# Design review: a minibinder for a pentapeptide repeat protein

The target is a pentapeptide repeat-containing protein from Polyangiales.

Target sequence: MAMIIIRCEAGDDVHVEASTLDGAKLSGLNLHRALLEGEDLRQADLSGTDLRSAWLDRAVLDGANLAHARLPACNAARASFVGADLSGAFMRSGGFEGADFTRAKLHGADVGRARFAGAVFDGADLQAIDLGEADLRGARADDSTLWPDGFVPQAHGVVVRAAPE

Starting binder: MKKKISITIDFDKIDERMRRRVFSQLLEQAVENGLDEIVDRVGSNEKKQLKAADLFIEKAKKYGEDNQRKAFEEFIEEIKDIR

Computed backbone of the complex, before any changes:
Amino acid sequence: MAMIIIRCEAGDDVHVEASTLDGAKLSGLNLHRALLEGEDLRQADLSGTDLRSAWLDRAVLDGANLAHARLPACNAARASFVGADLSGAFMRSGGFEGADFTRAKLHGADVGRARFAGAVFDGADLQAIDLGEADLRGARADDSTLWPDGFVPQAHGVVVRAAPE
Amino acid sequence: MKKKISITIDFDKIDERMRRRVFSQLLEQAVENGLDEIVDRVGSNEKKQLKAADLFIEKAKKYGEDNQRKAFEEFIEEIKDIR
């Protein structure tokens, strides 16, 4: 029997019947303060999952479904969200320093006071809520990145470059 | 829903990792209580984050685990002075 145990500092550990978290079905689970640093969560379904204060530093969430996940105060420095769906996620005060959001969807996400210093947003949909409250100093984007109406990324320290052809 | 103050500290292992975990929990609790602007201002600086964690740990020792609300309230009042 293949079983993965996700340790959570806020409560009971979560037992997942799988040999890998790649593609795992984790929708709606309580992963409050989960210890997920460096984990491979590619293509995982984390929609609606409780990830408050989760530890996601260097985790790989490429292509993961994080729609409507709760990520306030999470720690996700240098995590990869390439192509991930974060639509409608609650990311307020989350730490995403140096994280890779290339082609990620953040439409409708609440990113108030999120820390995105040095993050990559090439091709991302950043039509997010409260983006003006976020720390974007040194973040990178290209000219295919979508911004909220009236948002001037350069005024927030974002370096915008031409998209690759 | 209102959240009770709940911050997990392993007093036998207060290293940088634990201090970062304490700060993350403090920030979460602040968000839950509408106090995130105060705590997040300190949290924009990594050294201040660790100092904020140390401040709370000190309060937690002073008041014991059963009085975390008191420790948190004093922490909120005092984090304005973290340099």
């Amino acid at each position: 029997m293949a079983m993965i145990i996700i340790r959570c500092e806020a409560g009971d550990d979560v037992h997942v019947e799988a040999s890998t978290l790649d593609g795992a079905k984790l929708s709606g689970l309580n992963l409050h303060r989960a210890l997920l640093e460096g984990e491979d969560l590619r293509q995982a379904d984390l929609s609606g999952t409780d990830l408050r204060s989760a530890w996601l530093d260097r985790a790989v969430l490429d292509g993961a479904n994080l729609a409507h996940a709760r990520l306030p105060a999470c720690n996700a420095a240098r995590a990869s969200f390439v192509g991930a769906d974060l639509s409608g996620a609650f990311m307020r005060s989350g730490g995403f320093e140096g994280a890779d959001f290339t082609r990620a969807k953040l439409h409708g996400a609440d990113v108030g006071r999120a820390r995105f210093a040095g993050a990559v947003f090439d091709g991302a949909d950043l039509q997010a809520i409260d983006l003006g409250e976020a720390d974007l100093r040194g973040a990178r984007a290209d000219d295919s990145t979508l911004w909220p109406d009236g948002f001037v990324p350069q005024a927030h320290g974002v370096v915008v470059r031409a998209a690759p052809e | 829903m209102k959240k009770k103050i709940s911050i997990t500290i392993d007093f036998d292992k207060i290293d940088e990792r634990m201090r970062r975990r304490v700060f993350s929990q403090l920030l979460e609790q602040a968000v839950e209580n509408g106090l995130d602007e105060i705590v997040d201002r300190v949290g924009s600086n990594e050294k201040k984050q660790l100092k904020a964690a140390d401040l709370f740990i000190e309060k937690a020792k002073k008041y014991g685990e059963d009085n975390q609300r008191k420790a948190f309230e004093e922490f909120i009042e005092e984090i304005k002075d973290i340099r």

All structures and binding outcomes here are computed predictions, not experimental measurements.

## Around target Arg33 and Arg113

The first variant changes Gln29 to Ala in binder helix 1, where the glutamine only grazes target Arg33. Predicted binding after the change is better than that of the starting design, and the variant becomes the current lead. Ala29 makes no lasting contact with the target, but binder Ser24 now rests against target Trp55, and binder Asp36 and Ser44 gain hydrogen bonds to target Ser93 and Glu97, respectively. Alanine favors helices, so it may help the binder settle into place.

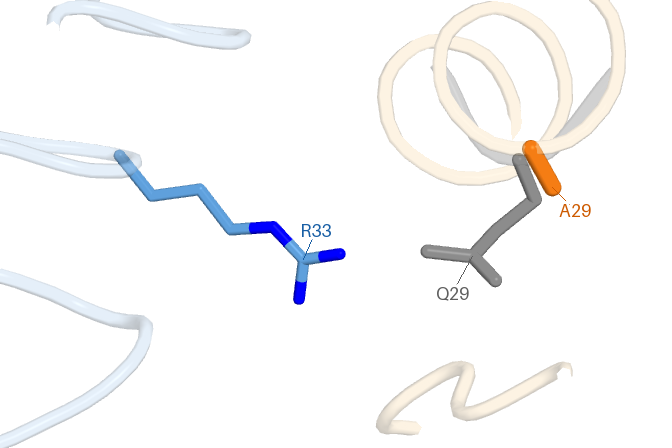
Gln29 to Ala beside target Arg33, with the old side chain in gray, the new one in orange and target residues in blue. Here and below, any dashes link polar atoms that lie close in one sampled model; the description keeps to bonds found in a majority of the models.

In binder helix 2, Asp40 to Glu lengthens a side chain that forms a salt bridge with target Arg113. The modelled complex is likely looser than with the current lead, so Asp40 stays. Glu40 keeps the bridge and also lies against Arg113, which leaves no evident reason for the decline.

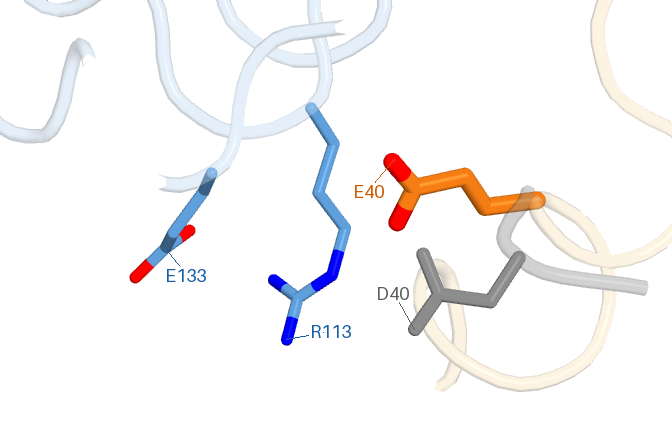
Asp40 to Glu, with target Arg113 and Glu133.

Thr8 to Asp places an acid in a binder loop, where the threonine just brushes target Arg33. It would seem that the change leaves predicted affinity higher, and Asp8 joins Ala29 in the current lead. The aspartate forms a salt bridge with Arg33. The likely benefit is that a marginal neutral contact becomes a pair of opposite charges.

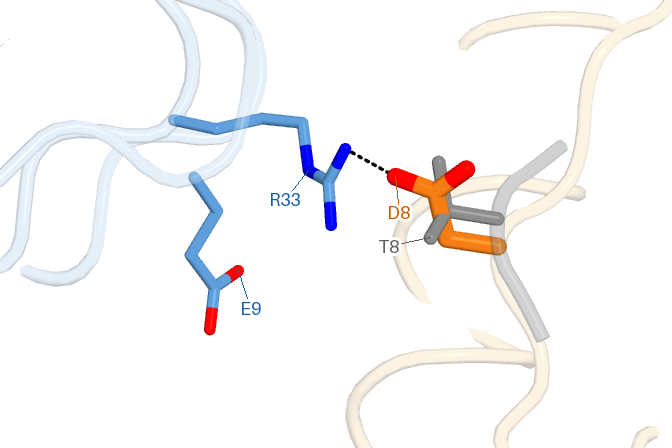
Thr8 to Asp, with target Glu9 and Arg33.

## Helix 4 and the contact with target Arg92

Asp81 to Asn removes a charge from binder helix 4, at a position with no stable contact to the target. Computed binding is worse than that of the current lead, and the change is dropped. Asn81 is no more engaged, yet binder Asp8 loses its bridge to target Arg33 and binder Val39 parts from target Arg115. The effect is presumably indirect, perhaps through the fold or the overall charge.

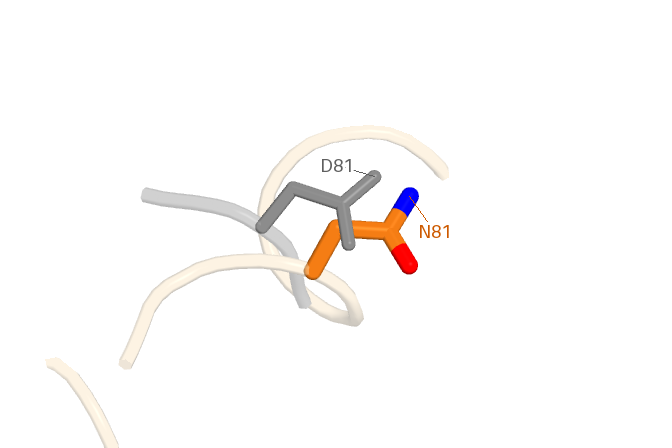
Asp81 to Asn, with no target residue near enough to show.

Asp36 to Glu extends a helix 2 residue that pairs with target Arg92 and hydrogen-bonds to target Ser93. The complex is predicted to be looser, so the current lead keeps Asp36. Glu36 retains the salt bridge and touches target Arg113, but misses Ser93. Binder Glu37 gains a bridge to Arg113, while binder Val39 loses both that arginine and target Arg115. The extra methylene may make the acid too long to engage Arg92 and Ser93 together.

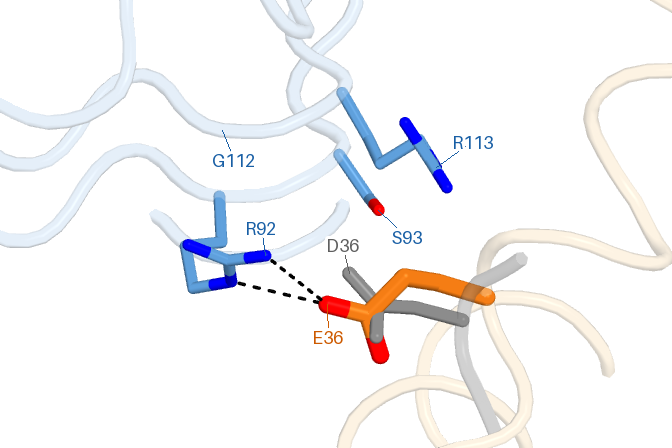
Asp36 to Glu among target Arg92, Ser93, Gly112 and Arg113.

## The Trp55 patch and the Arg113–Arg115 edge of the target

Ser24 to Thr adds a methyl group in binder helix 1, where the serine lies against target Trp55 and hydrogen-bonds to target Asn75. The change appears to raise predicted affinity, and the current lead now carries Asp8, Thr24 and Ala29. Thr24 preserves both interactions and also meets target Ser53, although binder Arg21 leaves Trp55 and binder Val39 leaves target Arg113. Threonine probably fills the site more fully while still supplying the hydroxyl.

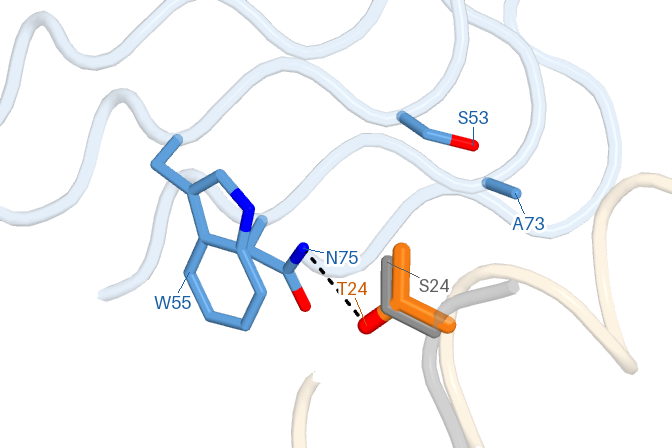
Ser24 to Thr among target Ser53, Trp55, Ala73 and Asn75.

Asp40 to Ser removes the binder acid that pairs with target Arg113. Predicted binding is on par with that of the current lead, which stays as it is. Ser40 touches Arg113 without a salt bridge, binder Glu37 moves against the same arginine, and binder Val39 loses target Arg115. Taken with the glutamate variant, this suggests that position 40 tolerates losing its charge better than gaining length.

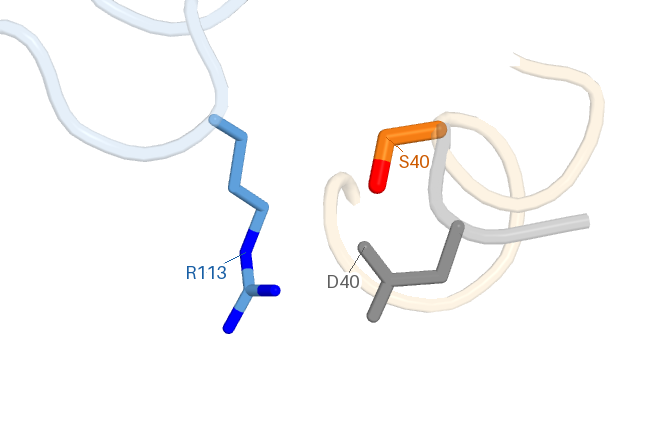
Asp40 to Ser beside target Arg113.

Arg17 to Ser shortens a helix 1 residue that forms a salt bridge with the target's Glu37. The modelled complex is likely looser than with the current lead, and Arg17 is kept. Ser17 has no regular partner on the target, and in helix 2 binder Asp36 loses its hydrogen bond to target Ser93. The missing charge pair is the simplest explanation, and a new bridge from the binder's own Glu37 to target Arg113 apparently does not compensate.

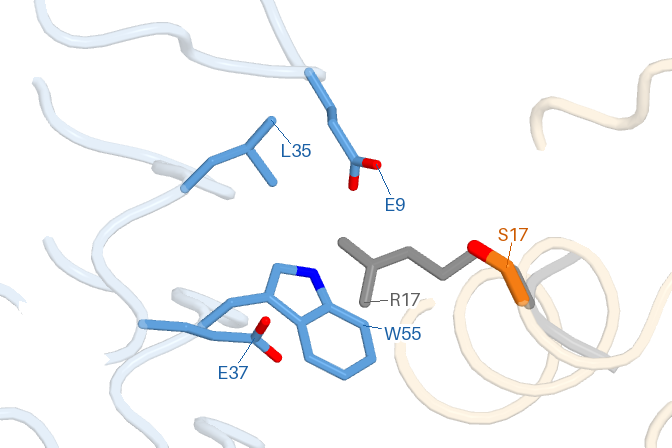
Arg17 to Ser, with target Glu9, Leu35, Glu37 and Trp55.

Gly43 to Ala adds a side chain in the binder loop after helix 2, where glycine skims target Arg115. It would seem that this lowers predicted affinity, so Gly43 remains. Ala43 rests against Arg115 and hydrogen-bonds to it through the backbone. However, binder Val39 loses that arginine, and binder Asp36 loses both its close fit with target Arg92 and its bond to target Serine 93. Glycine's flexibility may let helix 2 sit more favorably.

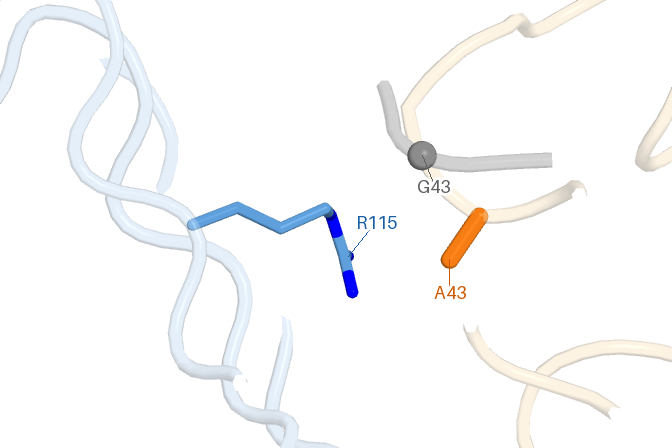
Gly43 to Ala beside target Arg115.

Arg20 to Lys keeps the positive charge of a helix 1 residue that lies against target Trp55. Computed binding matches that of the current lead, and the change is not carried forward. Lys20 makes only glancing contact with the tryptophan, which suggests that close packing from this position contributes little.

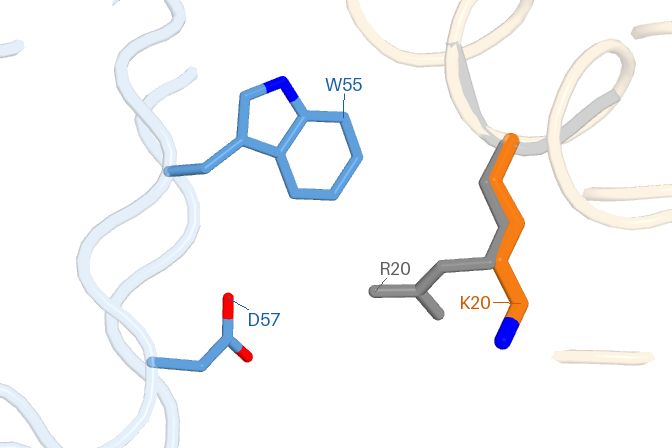
Arg20 to Lys, with target Trp55 and Asp57.

In binder helix 2, Glu37 to Ala removes an acid that only lightly touches target Arg113. The complex is expected to be looser than with the current lead, so the glutamate stays. Ala37 sits against Arg113 and binder Asp40 gains a bridge to target Arg115, but binder Val39 loses Arg115 and binder Asp36 loses contacts with target Arg92 and Ser93. A negative charge may be useful near these arginines even without a persistent salt bridge.

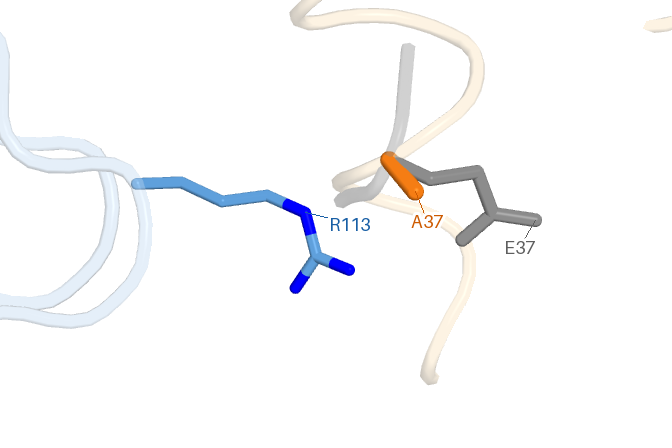
Binder Glu37 to Ala beside target Arg113.

## Helix 4 and the acids facing target Arg52 and Arg113

Arg69 to Asn alters a helix 4 residue that has no sustained contact with the target. Predicted affinity appears lower, and Arg69 is retained. Asn69 does not engage the target either, but the helix 2 contacts rearrange much as they do with Ala43, with binder Asp40 replacing Asp36 as the partner of target Ser93. The contacts do not reveal how position 69 causes this.

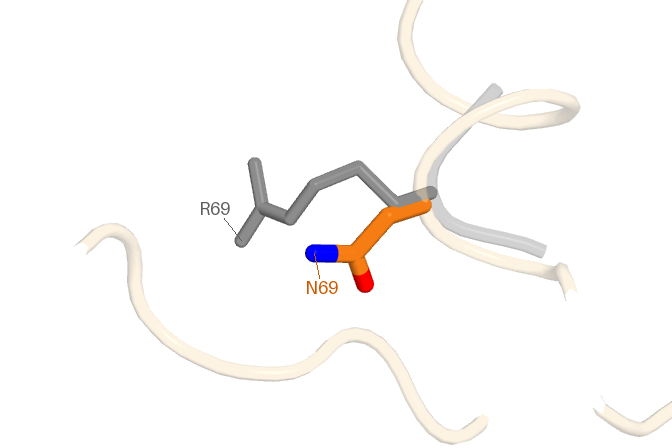
Arg69 to Asn, with no target residue close enough to draw.

Glu32 to Arg reverses the charge of a helix 1 residue that forms a salt bridge with target Arg52. Predicted binding is far worse than that of the current lead, and the variant is set aside. Arg32 puts a positive charge near Arg52, the binder moves on the target, and binder Val39 and Asp40 lose their interactions with target Arg115 and Arg113, respectively. Replacing attraction with repulsion probably drives the displacement.

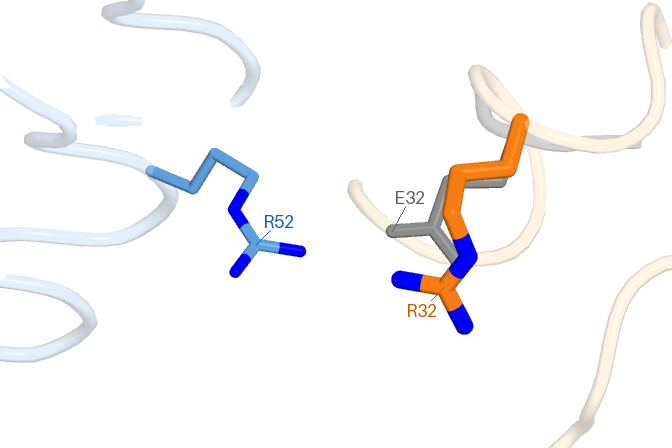
Glu32 to Arg beside target Arg52.

Binder Glu37 to Asn substitutes a neutral amide for the acid at the fringe of target Arg113. The modelled complex is likely looser, leaving the current lead unchanged. Asn37 settles against Arg113, and binder Val39 loses target Arg115. Alanine and asparagine both make closer contact and both fare worse, which points to the lost charge as a shared cause.

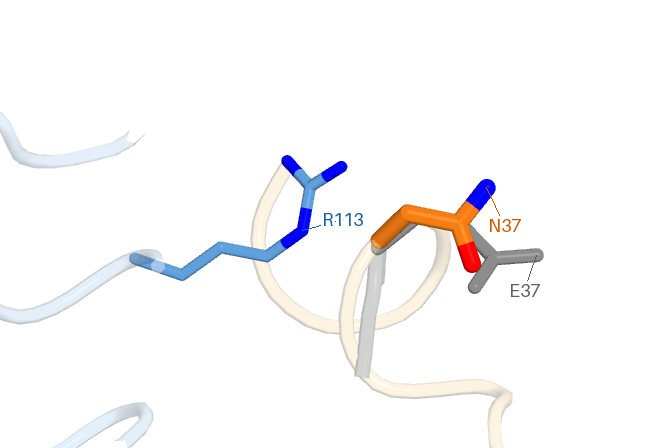
Binder Glu37 to Asn beside target Arg113.

## The binding face of helix 1 and the start of helix 2

Gln25 to Gly removes a binder side chain that lies along target Arg33. The change would seem to reduce predicted affinity, so Gln25 stays. Gly25 makes no consistent contact, binder Asp8 loses its bridge to Arg33, and binder Thr24 loses target Trp55. Other binder residues move in, with the Ser6 backbone bonding to Arg33 and Arg17 and Arg21 meeting Trp55. Lost packing and glycine's tendency to destabilize helices may both outweigh these gains.

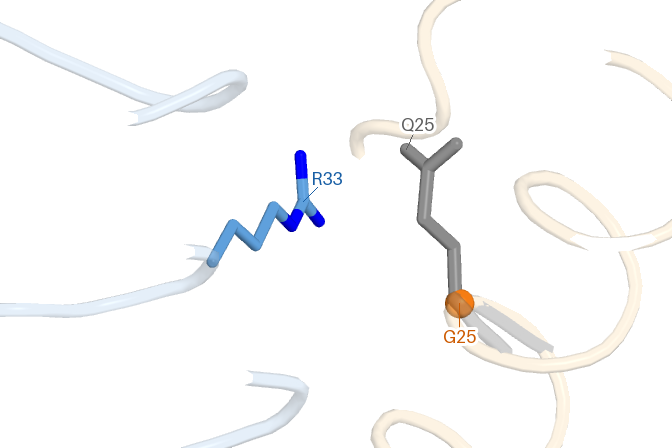
Gln25 to Gly beside target Arg33.

Leu27 to Asn puts a polar group where the binder's leucine fits against target Ala73 and Ser93. Computed binding is worse than that of the current lead, and the leucine is kept. Asn27 still touches Ala73 and hydrogen-bonds to the Ser93 backbone. Meanwhile binder Asp36 loses its own bond to Ser93, and both it and binder Val31 lose close contact with target Arg92. Nonpolar bulk seems to support this cluster better than an added hydrogen bond does.

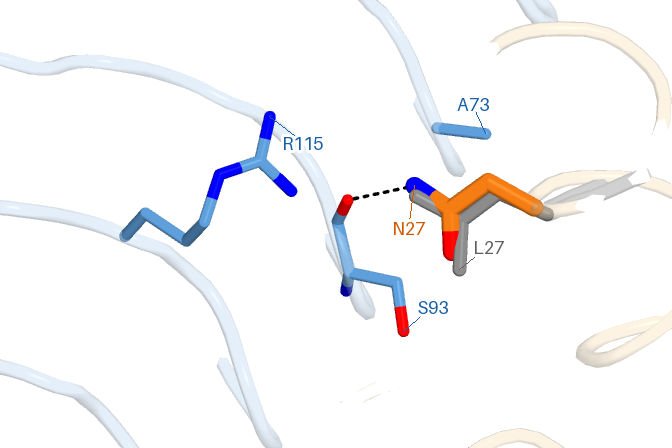
Leu27 to Asn, with target Ala73, Ser93 and Arg115.

Arg21 to Lys changes a binder residue that lies against target Glu9 and forms a salt bridge with it, near the like charge of target Arg33. The complex is predicted to be far looser than with the current lead, so Arg21 remains. Lys21 keeps both Glu9 interactions and reaches target Trp55, while binder Thr24 loses Trp55 and binder Asp36 loses contacts with target Arg92 and Ser93. Arginine's flat guanidinium group may help position the helix, though the contacts do not fully explain so large a drop.

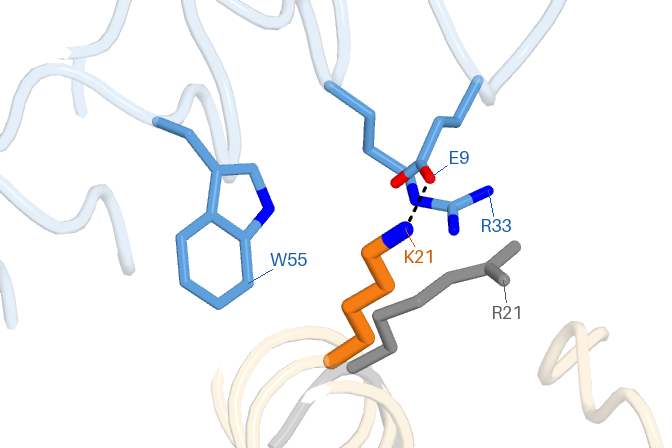
Arg21 to Lys, with target Glu9, Arg33 and Trp55.

Asp36 to Glu comes up again, now with Thr24 present. Here the binder's aspartate fits against target Arg92, forms a salt bridge with it and hydrogen-bonds to target Ser93. It would seem that the change leaves predicted affinity lower, and it is not adopted. Glu36 bridges to both Arg92 and target Arg113 but again misses Ser93, while binder Thr24 loses target Trp55 and binder Val31 loses Arg92. Both glutamate variants suggest that the shorter acid's geometry matters more than an extra salt bridge.

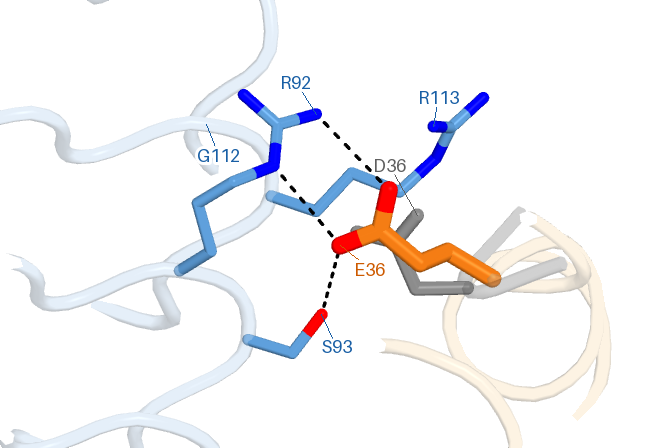
Asp36 to Glu, with target Arg92, Ser93, Gly112 and Arg113.

## The whole interface

The best design combines Thr8 to Asp, Ser24 to Thr and Gln29 to Ala. It is predicted to bind far better than the starting design, and its interface is modelled with confidence.

Final binder: MKKKISIDIDFDKIDERMRRRVFTQLLEAAVENGLDEIVDRVGSNEKKQLKAADLFIEKAKKYGEDNQRKAFEEFIEEIKDIR

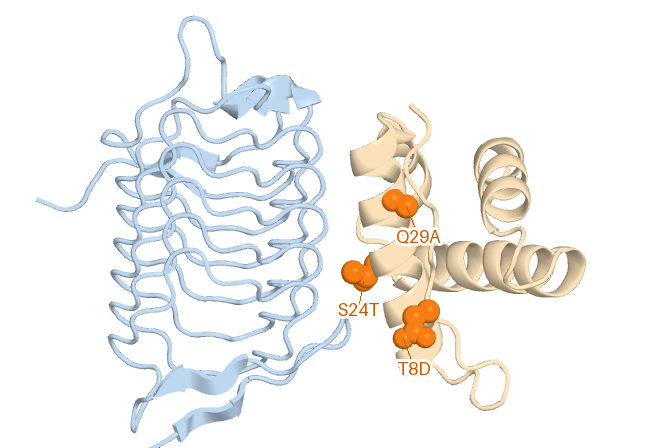
The final complex, with the target in pale blue, the binder in pale orange and the side chains that differ from the start as orange spheres.

The predictions favor a binder that meets this target's arginine-rich loops with acids: Asp8 for target Arg33, Glu32 for target Arg52, the short Asp36 for target Arg92 and Ser93, and binder Glu37 near target Arg113. Binder Glu28 also engages target His32, Arg52 and Ser53, though no variant tests it. Opposite the target's Glu37 and Glu9, they favor arginines at binder positions 17 and 21.

Between these charges, helix 1 carries most of the packing. The favored binder residues are threonine at 24 for target Ser53, Trp55 and Asn75, glutamine at 25 along target Arg33, nonpolar leucine at 27, and a small alanine at 29. Lysine at 20 and serine at 40 are tolerated.

The predictions argue most strongly against a positive charge at binder position 32 and lysine at 21. They also disfavor longer acids at 36 and 40, neutral residues at 17 and 37, glycine at 25, asparagine at 27, alanine at 43, and asparagine at 69 or 81, away from the interface. New contacts alone are a poor guide, since several variants gain some, lose the bond between binder Asp36 and target Ser93, and are predicted to bind more weakly.